Engineer: The target is a cold shock domain-containing protein from a candidate division Zixibacteria bacterium: MEFGTVTKLEKGHGYGFIQTEDKKEVFFHQRWLRYIKFRDINIGSKVVFDLQKGHRGLKALNMRFAPDDENFLKNFTPRNRK

The starting binder is an antibody Fv: VH: EVKLQESGGGLVQPGGSLKLSCATSGFTFSDYFMYWVRQTPEKRLEWVAYISGGEGYTYYPDTVKGRFTISRDNAKNTLYLQMSRLKSEDTAMYYCAREEVEEGLDYWGQGTTVTVSS VL: DIVLTQSPSSLSASLGDTITITCHASQNVYGFLSWYQQKPGNIPKLLIYKASSLHTGVPSRFSGSGSGTGFTLTISSLQPEDIATYYCQQLWGSPGTFGGGTKLEIK

The predicted pose of the binder on its target:
Amino acid sequence: MEFGTVTKLEKGHGYGFIQTEDKKEVFFHQRWLRYIKFRDINIGSKVVFDLQKGHRGLKALNMRFAPDDENFLKNFTPRNRK
Amino acid sequence: EVKLQESGGGLVQPGGSLKLSCATSGFTFSDYFMYWVRQTPEKRLEWVAYISGGEGYTYYPDTVKGRFTISRDNAKNTLYLQMSRLKSEDTAMYYCAREEVEEGLDYWGQGTTVTVSS
Amino acid sequence: DIVLTQSPSSLSASLGDTITITCHASQNVYGFLSWYQQKPGNIPKLLIYKASSLHTGVPSRFSGSGSGTGFTLTISSLQPEDIATYYCQQLWGSPGTFGGGTKLEIK
Repeated sequence: MEFGTVTKLEKGHGYGFIQTEDKKEVFFHQRWLRYIKFRDINIGSKVVFDLQKGHRGLKALNMRFAPDDENFLKNFTPRNRK
Repeated sequence: EVKLQESGGGLVQPGGSLKLSCATSGFTFSDYFMYWVRQTPEKRLEWVAYISGGEGYTYYPDTVKGRFTISRDNAKNTLYLQMSRLKSEDTAMYYCAREEVEEGLDYWGQGTTVTVSS
Repeated sequence: DIVLTQSPSSLSASLGDTITITCHASQNVYGFLSWYQQKPGNIPKLLIYKASSLHTGVPSRFSGSGSGTGFTLTISSLQPEDIATYYCQQLWGSPGTFGGGTKLEIK
């Protein structure tokens, strides 16, 4: 599972890009979302995802807000719950 | 109106193969995750495959990985499940279902029965 | 795999009663838990998602609660049409596993 921040977002077209700490650019599309709605994603959103290598570059699958992202904290239990 | 209809079930011997189809209408098929879920004779529900929207990334539980292949034809609004090396424990009613983001499986088909017996 | 254990496996109650069904997850699934109703001879129907949100068209006498590993489905003012088997499903892990079901009968 990889971590990153949303750096680009094309709201009219339903896709965007995530940048990892090591500067990899990872593409995501609303058609690959199951855990979070596209409309809740903003530039600056912290996310976790499964990295997939595709023929056109890196892709993000199973994308979720990271535990320290404000949307995760609003929608779920505090991070200290087990 | 959202409609899902499975077909292709039947009686097959252990080790055999079968391909299920799920015809869909009433929604933009290519935008949705699609699932195959089976219900065993004991009435347990088991998730056997899913495929993302678009050209489709696939996922399988260990129980079927390497034996089952989910695919989609977005031009025909049709979902498929290719089953190979079938075992008696694969006997079930097979449903196709649509996932709505965050919600789960909001529409299910009527199911098609697969019976694997010697 | 994340194991969901439903309790009780079957339940008999009277019209107008309030009943509860529980679902315990072997790992933290946060709030990613859905409930389904399957009436006899019918296909499953989504009732509740994200632990507590009612799916469109579901009567308000159905409610859900819980987070983490413990979840509850509550049905108040039982009606004859509530005869069904109820299943929980977690959607956090892969595969998204189901509970074993709870069969509800009305006396």

Where do they meet?

Analyst: Mainly along the target's stretch from Arg31 to Lys37. Heavy Phe33, Tyr35, Tyr50 and Glu99 surround target Arg34, while the light chain reaches target Tyr35, Arg64 and Phe72. All structures and binding effects here are computed predictions, not laboratory measurements. Numbering is sequential along each chain, and binder residues are marked heavy or light.

Engineer: What is the expected outcome of heavy V101P with light F32M?

Analyst: Probably improved binding, so this becomes the incumbent. In CDR-H3, heavy Pro101 keeps valine's contacts with target Arg34 and Lys37, trades Ile36 for Leu33, and adds a backbone hydrogen bond to Lys37. Heavy Glu100 and Glu103 gain salt bridges to that lysine, perhaps because proline constrains the loop. Light Met32 keeps target Tyr35 but loses Phe76. Neither change is tested alone.

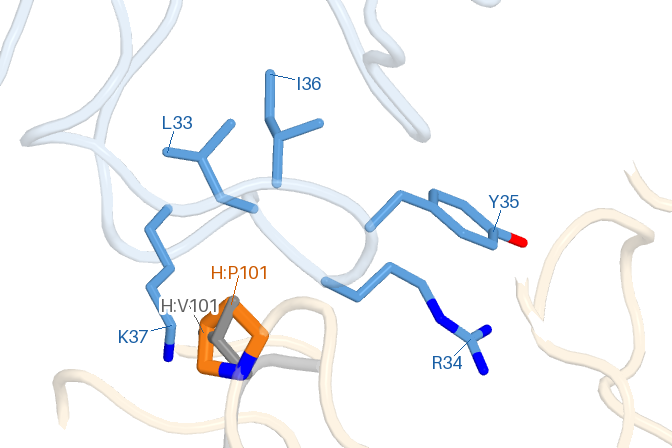
Heavy V101P beside target Leu33 to Lys37, with the old side chain gray, the new one orange and target residues blue. Only one of the repeated predictions is pictured each time, with dashes for its possible hydrogen bonds; only those that persist from model to model count as bonds in the text.

Engineer: Should I expect heavy S30R, S52T and E103T to boost binding?

Analyst: No, expect a steep decline, with no reliable placement on the target. Both serines only graze target Arg31, and heavy Arg30 could bring a repelling charge near it. Heavy Thr103 also cannot keep the salt bridge to target Lys37.

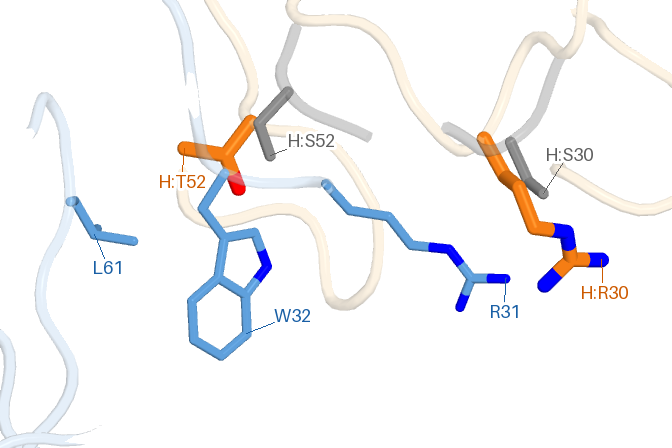
Heavy S52T and S30R with target Arg31, Trp32 and Leu61.

Engineer: In what direction, if any, would heavy G54W and E103Y move binding?

Analyst: Downward, the prediction says. Heavy Trp54 lies against target Arg31 and Trp32, where glycine makes little contact, but the pose shifts and heavy Phe33 loses target Trp32 and Leu33. Heavy Tyr103 gives up the Lys37 salt bridge and finds no steady partner. The added bulk may displace more than it contributes.

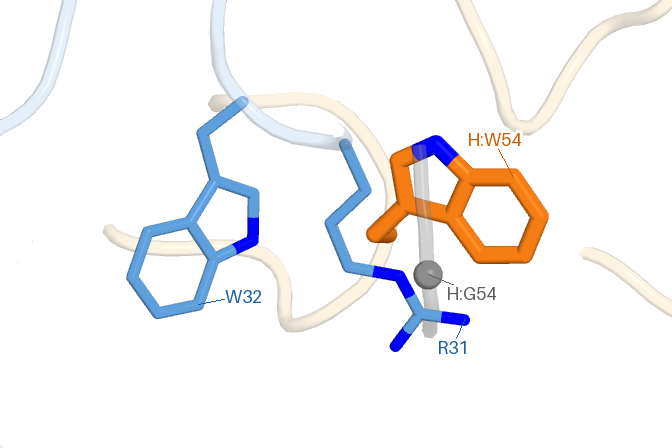
Heavy G54W with target Arg31 and Trp32.

Engineer: What is the expected outcome of heavy Y50F and G54S?

Analyst: Probably much weaker binding, and no dependable pose emerges. Heavy Phe50 lacks the hydroxyl that hydrogen-bonds to target Arg34, while heavy Ser54 may restrict a CDR-H2 turn that suits glycine. Either could be responsible.

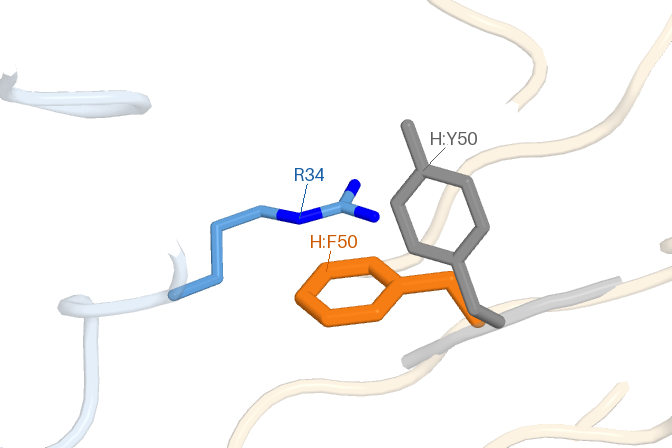
Heavy Y50F near target Arg34, overlaid on the earlier pose.

Engineer: Should I expect heavy F33S and light Y30D to boost binding?

Analyst: No, a large drop is likely, and the docking becomes uncertain. Heavy Phe33 rests against target Trp32, Leu33 and Arg34, and light Tyr30 against target Pro67, Asp69 and Phe72. Small polar replacements would surrender much of both surfaces.

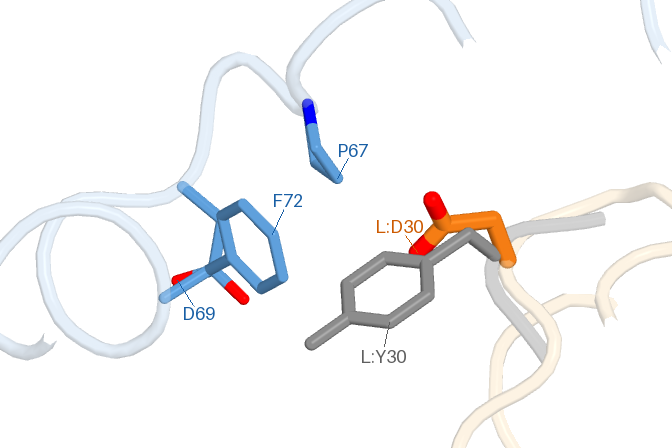
Light Y30D near target Pro67, Asp69 and Phe72, overlaid on the earlier pose.

Engineer: Which way would heavy S52M with light Y30D move binding?

Analyst: Sharply downward in the prediction, again without a trustworthy pose. Heavy Met52 may crowd target Arg31 and Trp32, which serine just brushes. Light Asp30 replaces a ring with a negative charge near target Asp69, a plausible shared cause with the previous variant.

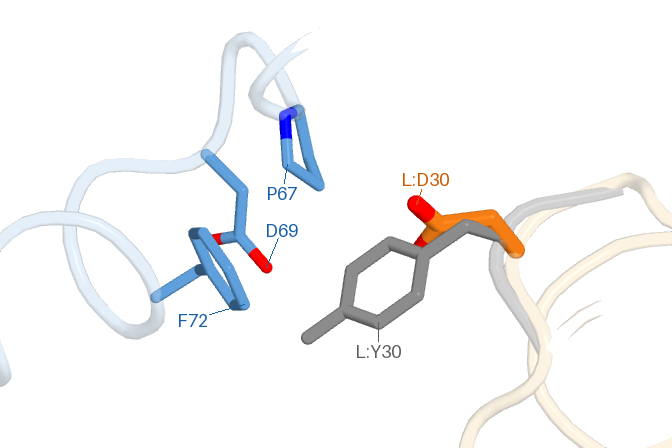
Light Y30D superimposed on the earlier pose, with target Pro67, Asp69 and Phe72.

Engineer: What is the expected outcome of heavy Y50D and G53N?

Analyst: Probably greatly diminished binding, with the arrangement unresolved. Aspartate might seem to suit target Arg34, but it is short and lacks the ring that heavy Tyr50 lays against it. Heavy Asn53 may also disturb glycine's backbone hydrogen bond with target Arg31.

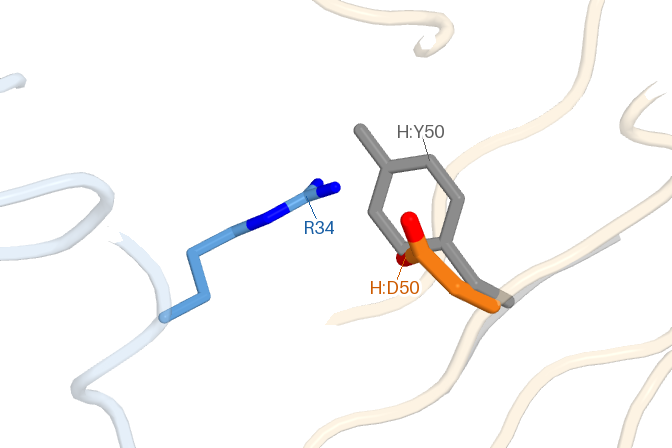
Heavy Y50D near target Arg34, overlaid on the earlier pose.

Engineer: Should I expect heavy Y35Q, heavy E99W and light L91F to boost binding?

Analyst: No, expect about the same, so the incumbent stays. Target Arg34 loses its salt bridge to heavy Glu99 and its hydrogen bonds to heavy Tyr35 and Tyr50. However, heavy Trp99 sits against it and hydrogen-bonds to its backbone, and light Phe91 makes fuller contact with target Tyr35. Aromatic contact may offset the polar losses.

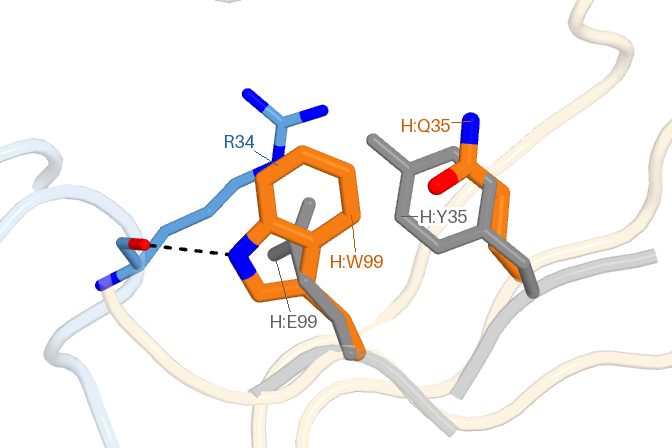
Heavy E99W and Y35Q around target Arg34.

Engineer: In what direction would heavy Y57F, heavy E103Y and light W92G move binding?

Analyst: Downward, as modelled. Heavy Phe57 retains target Trp32, Gln52 and Leu61 but loses the hydrogen bond to Lys59. Heavy Tyr103 again forfeits the Lys37 salt bridge. Light Gly92 keeps its backbone bond to target Arg64, but tryptophan's cover over Arg64, Pro67 and Phe72 disappears. These losses may add up.

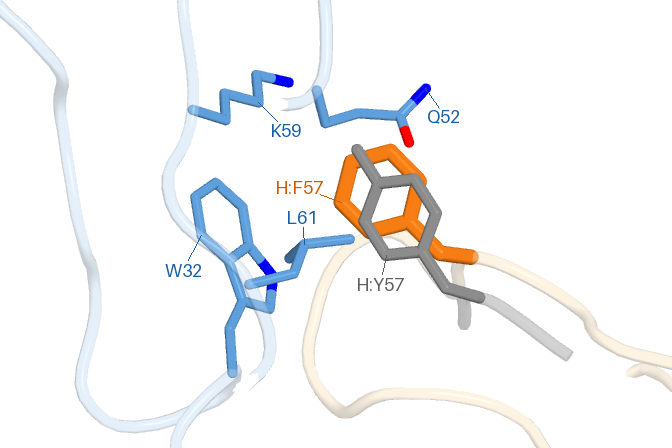
Heavy Y57F with target Trp32, Gln52, Lys59 and Leu61.

Engineer: What is the expected outcome of heavy P101I with light Y30D?

Analyst: Probably far weaker binding, with no convincing fit. Heavy Ile101 could alter the loop beside target Lys37, but every variant with light Asp30 fares this way, making the aspartate near target Asp69 the stronger suspect.

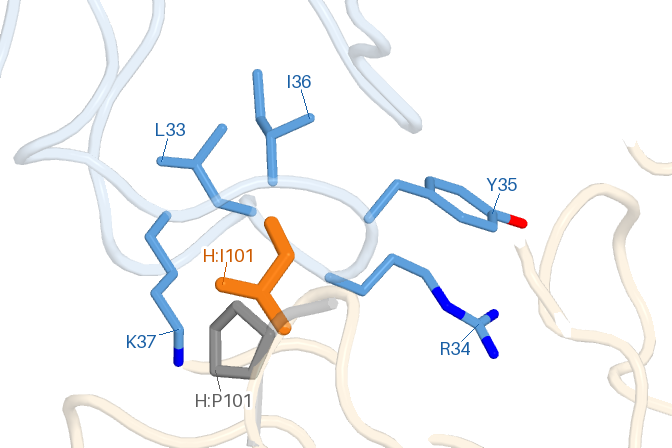
Heavy P101I beside target Leu33 to Lys37, overlaid on the earlier pose.

Engineer: Should I expect heavy P101V with light G96S to boost binding?

Analyst: No, expect little change, and the incumbent stands. Heavy Val101 regains target Ile36, while the backbone bond and salt bridges to Lys37 disappear. Light Ser96 only skims target Arg34. The contacts don't explain the tie, but proline appears dispensable here.

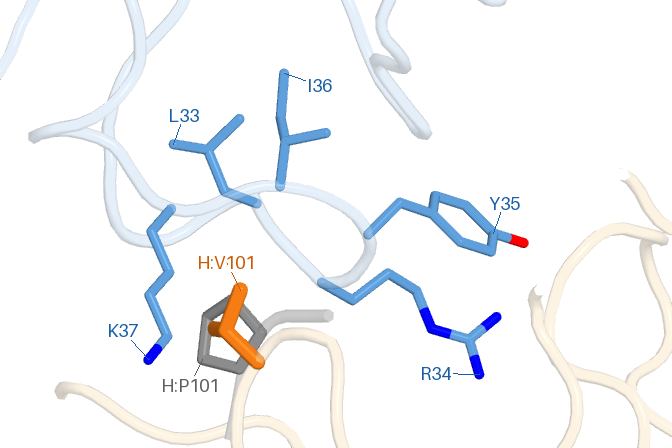
Heavy P101V with target Leu33 to Lys37.

Engineer: Which way would heavy Y35R and S52T move binding?

Analyst: Far downward, by prediction, and the pose is unreliable. Heavy Arg35 replaces a hydrogen-bond partner of target Arg34 with a like charge. Branched heavy Thr52 might also crowd target Trp32, and it appears in an earlier steep decline.

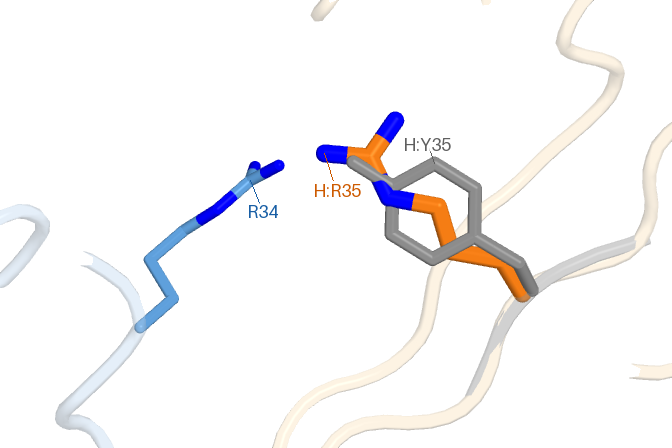
Heavy Y35R near target Arg34, overlaid on the earlier pose.

Engineer: What is the expected outcome of heavy F33P and P101L?

Analyst: Probably a large loss of binding, without a credible placement. Heavy Pro33 removes the ring beside target Trp32 and Arg34 and may distort CDR-H1. Heavy Leu101 could also be too bulky where proline meets target Leu33 and Lys37.

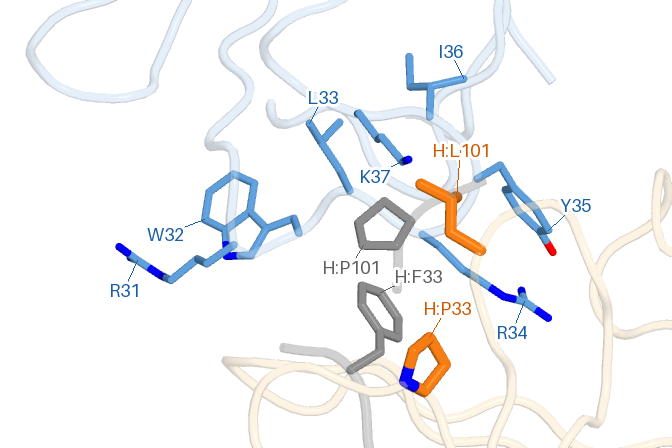
Heavy P101L and F33P with target Arg31 to Lys37.

Engineer: Should I expect heavy S30D, heavy E102A and light S94T to boost binding?

Analyst: Yes, a boost is likely, making this the incumbent. Heavy Ala102 keeps the backbone hydrogen bond with target Arg34, contacts Ile36, and removes a negative charge near Asp40. Light Thr94 turns a glancing contact with target Tyr35 into a hydrogen bond. Heavy Asp30, like serine, hardly reaches target Arg31. Reduced repulsion and the new bond may both contribute.

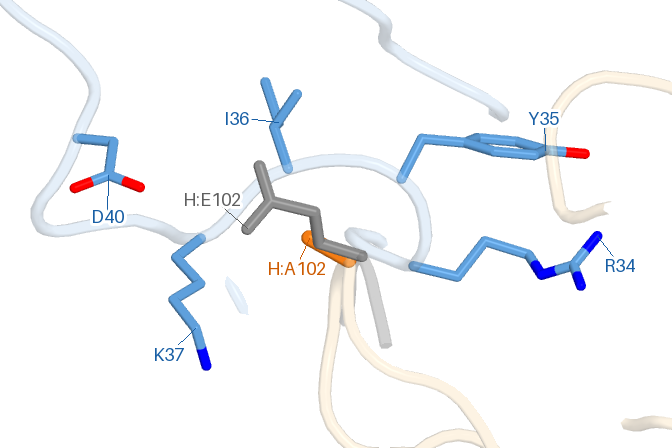
Heavy E102A with target Arg34 to Lys37 and Asp40.

Engineer: In what direction would heavy D31S and Y35G move binding?

Analyst: Upward, in the prediction, so both are kept. Heavy residue 31 is marginal to target Arg31 before and after. Heavy Gly35 has no steady contact, and target Arg34 loses its hydrogen bonds to heavy Tyr35 and Tyr50, while heavy Tyr59 gains contact with target Asn62. The contacts do not readily explain the gain.

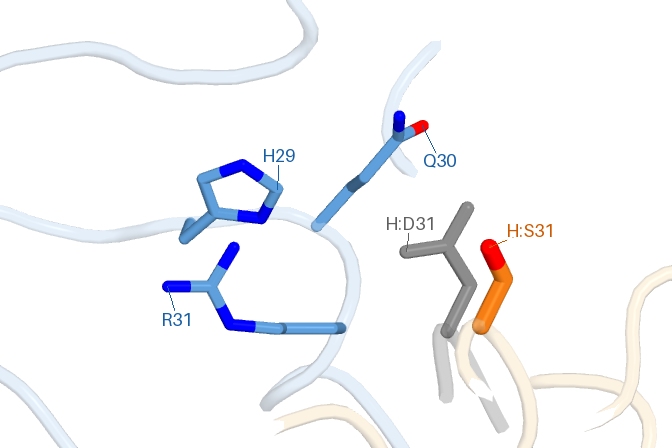
Heavy D31S with target His29, Gln30 and Arg31.

Engineer: Which design is best overall?

Analyst: That one, carrying heavy S30D, D31S, Y35G, V101P and E102A, plus light F32M and S94T. Its predicted binding is far better than the start's, with moderate confidence in the interface.

Its sequence is: VH: EVKLQESGGGLVQPGGSLKLSCATSGFTFDSYFMGWVRQTPEKRLEWVAYISGGEGYTYYPDTVKGRFTISRDNAKNTLYLQMSRLKSEDTAMYYCAREEPAEGLDYWGQGTTVTVSS VL: DIVLTQSPSSLSASLGDTITITCHASQNVYGMLSWYQQKPGNIPKLLIYKASSLHTGVPSRFSGSGSGTGFTLTISSLQPEDIATYYCQQLWGTPGTFGGGTKLEIK

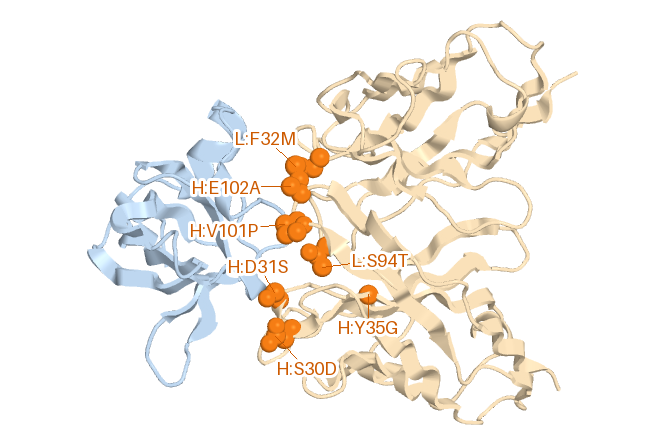
The final complex, target pale blue and binder pale orange, with changed side chains as orange spheres.

Engineer: What does this target want from a binder?

Analyst: The predictions favor aromatics at heavy 33, 50 and 57 around target Trp32, Arg34 and Leu61, and at light 30 and 92 over the Pro67 region. Heavy Glu99 suits target Arg34, though tryptophan is tolerated in one combination. They favor glutamates at heavy 100 and 103 for target Lys37, proline or valine at heavy 101, a small neutral residue at heavy 102, and a hydroxyl at light 94 for target Tyr35. The tyrosine hydrogen bonds to Arg34 appear expendable.

They disfavor positive charge near target Arg31 and Arg34, negative charge near Asp40 and Asp69, and larger side chains at heavy 52 to 54. Because the changes come in groups, each preference remains an inference.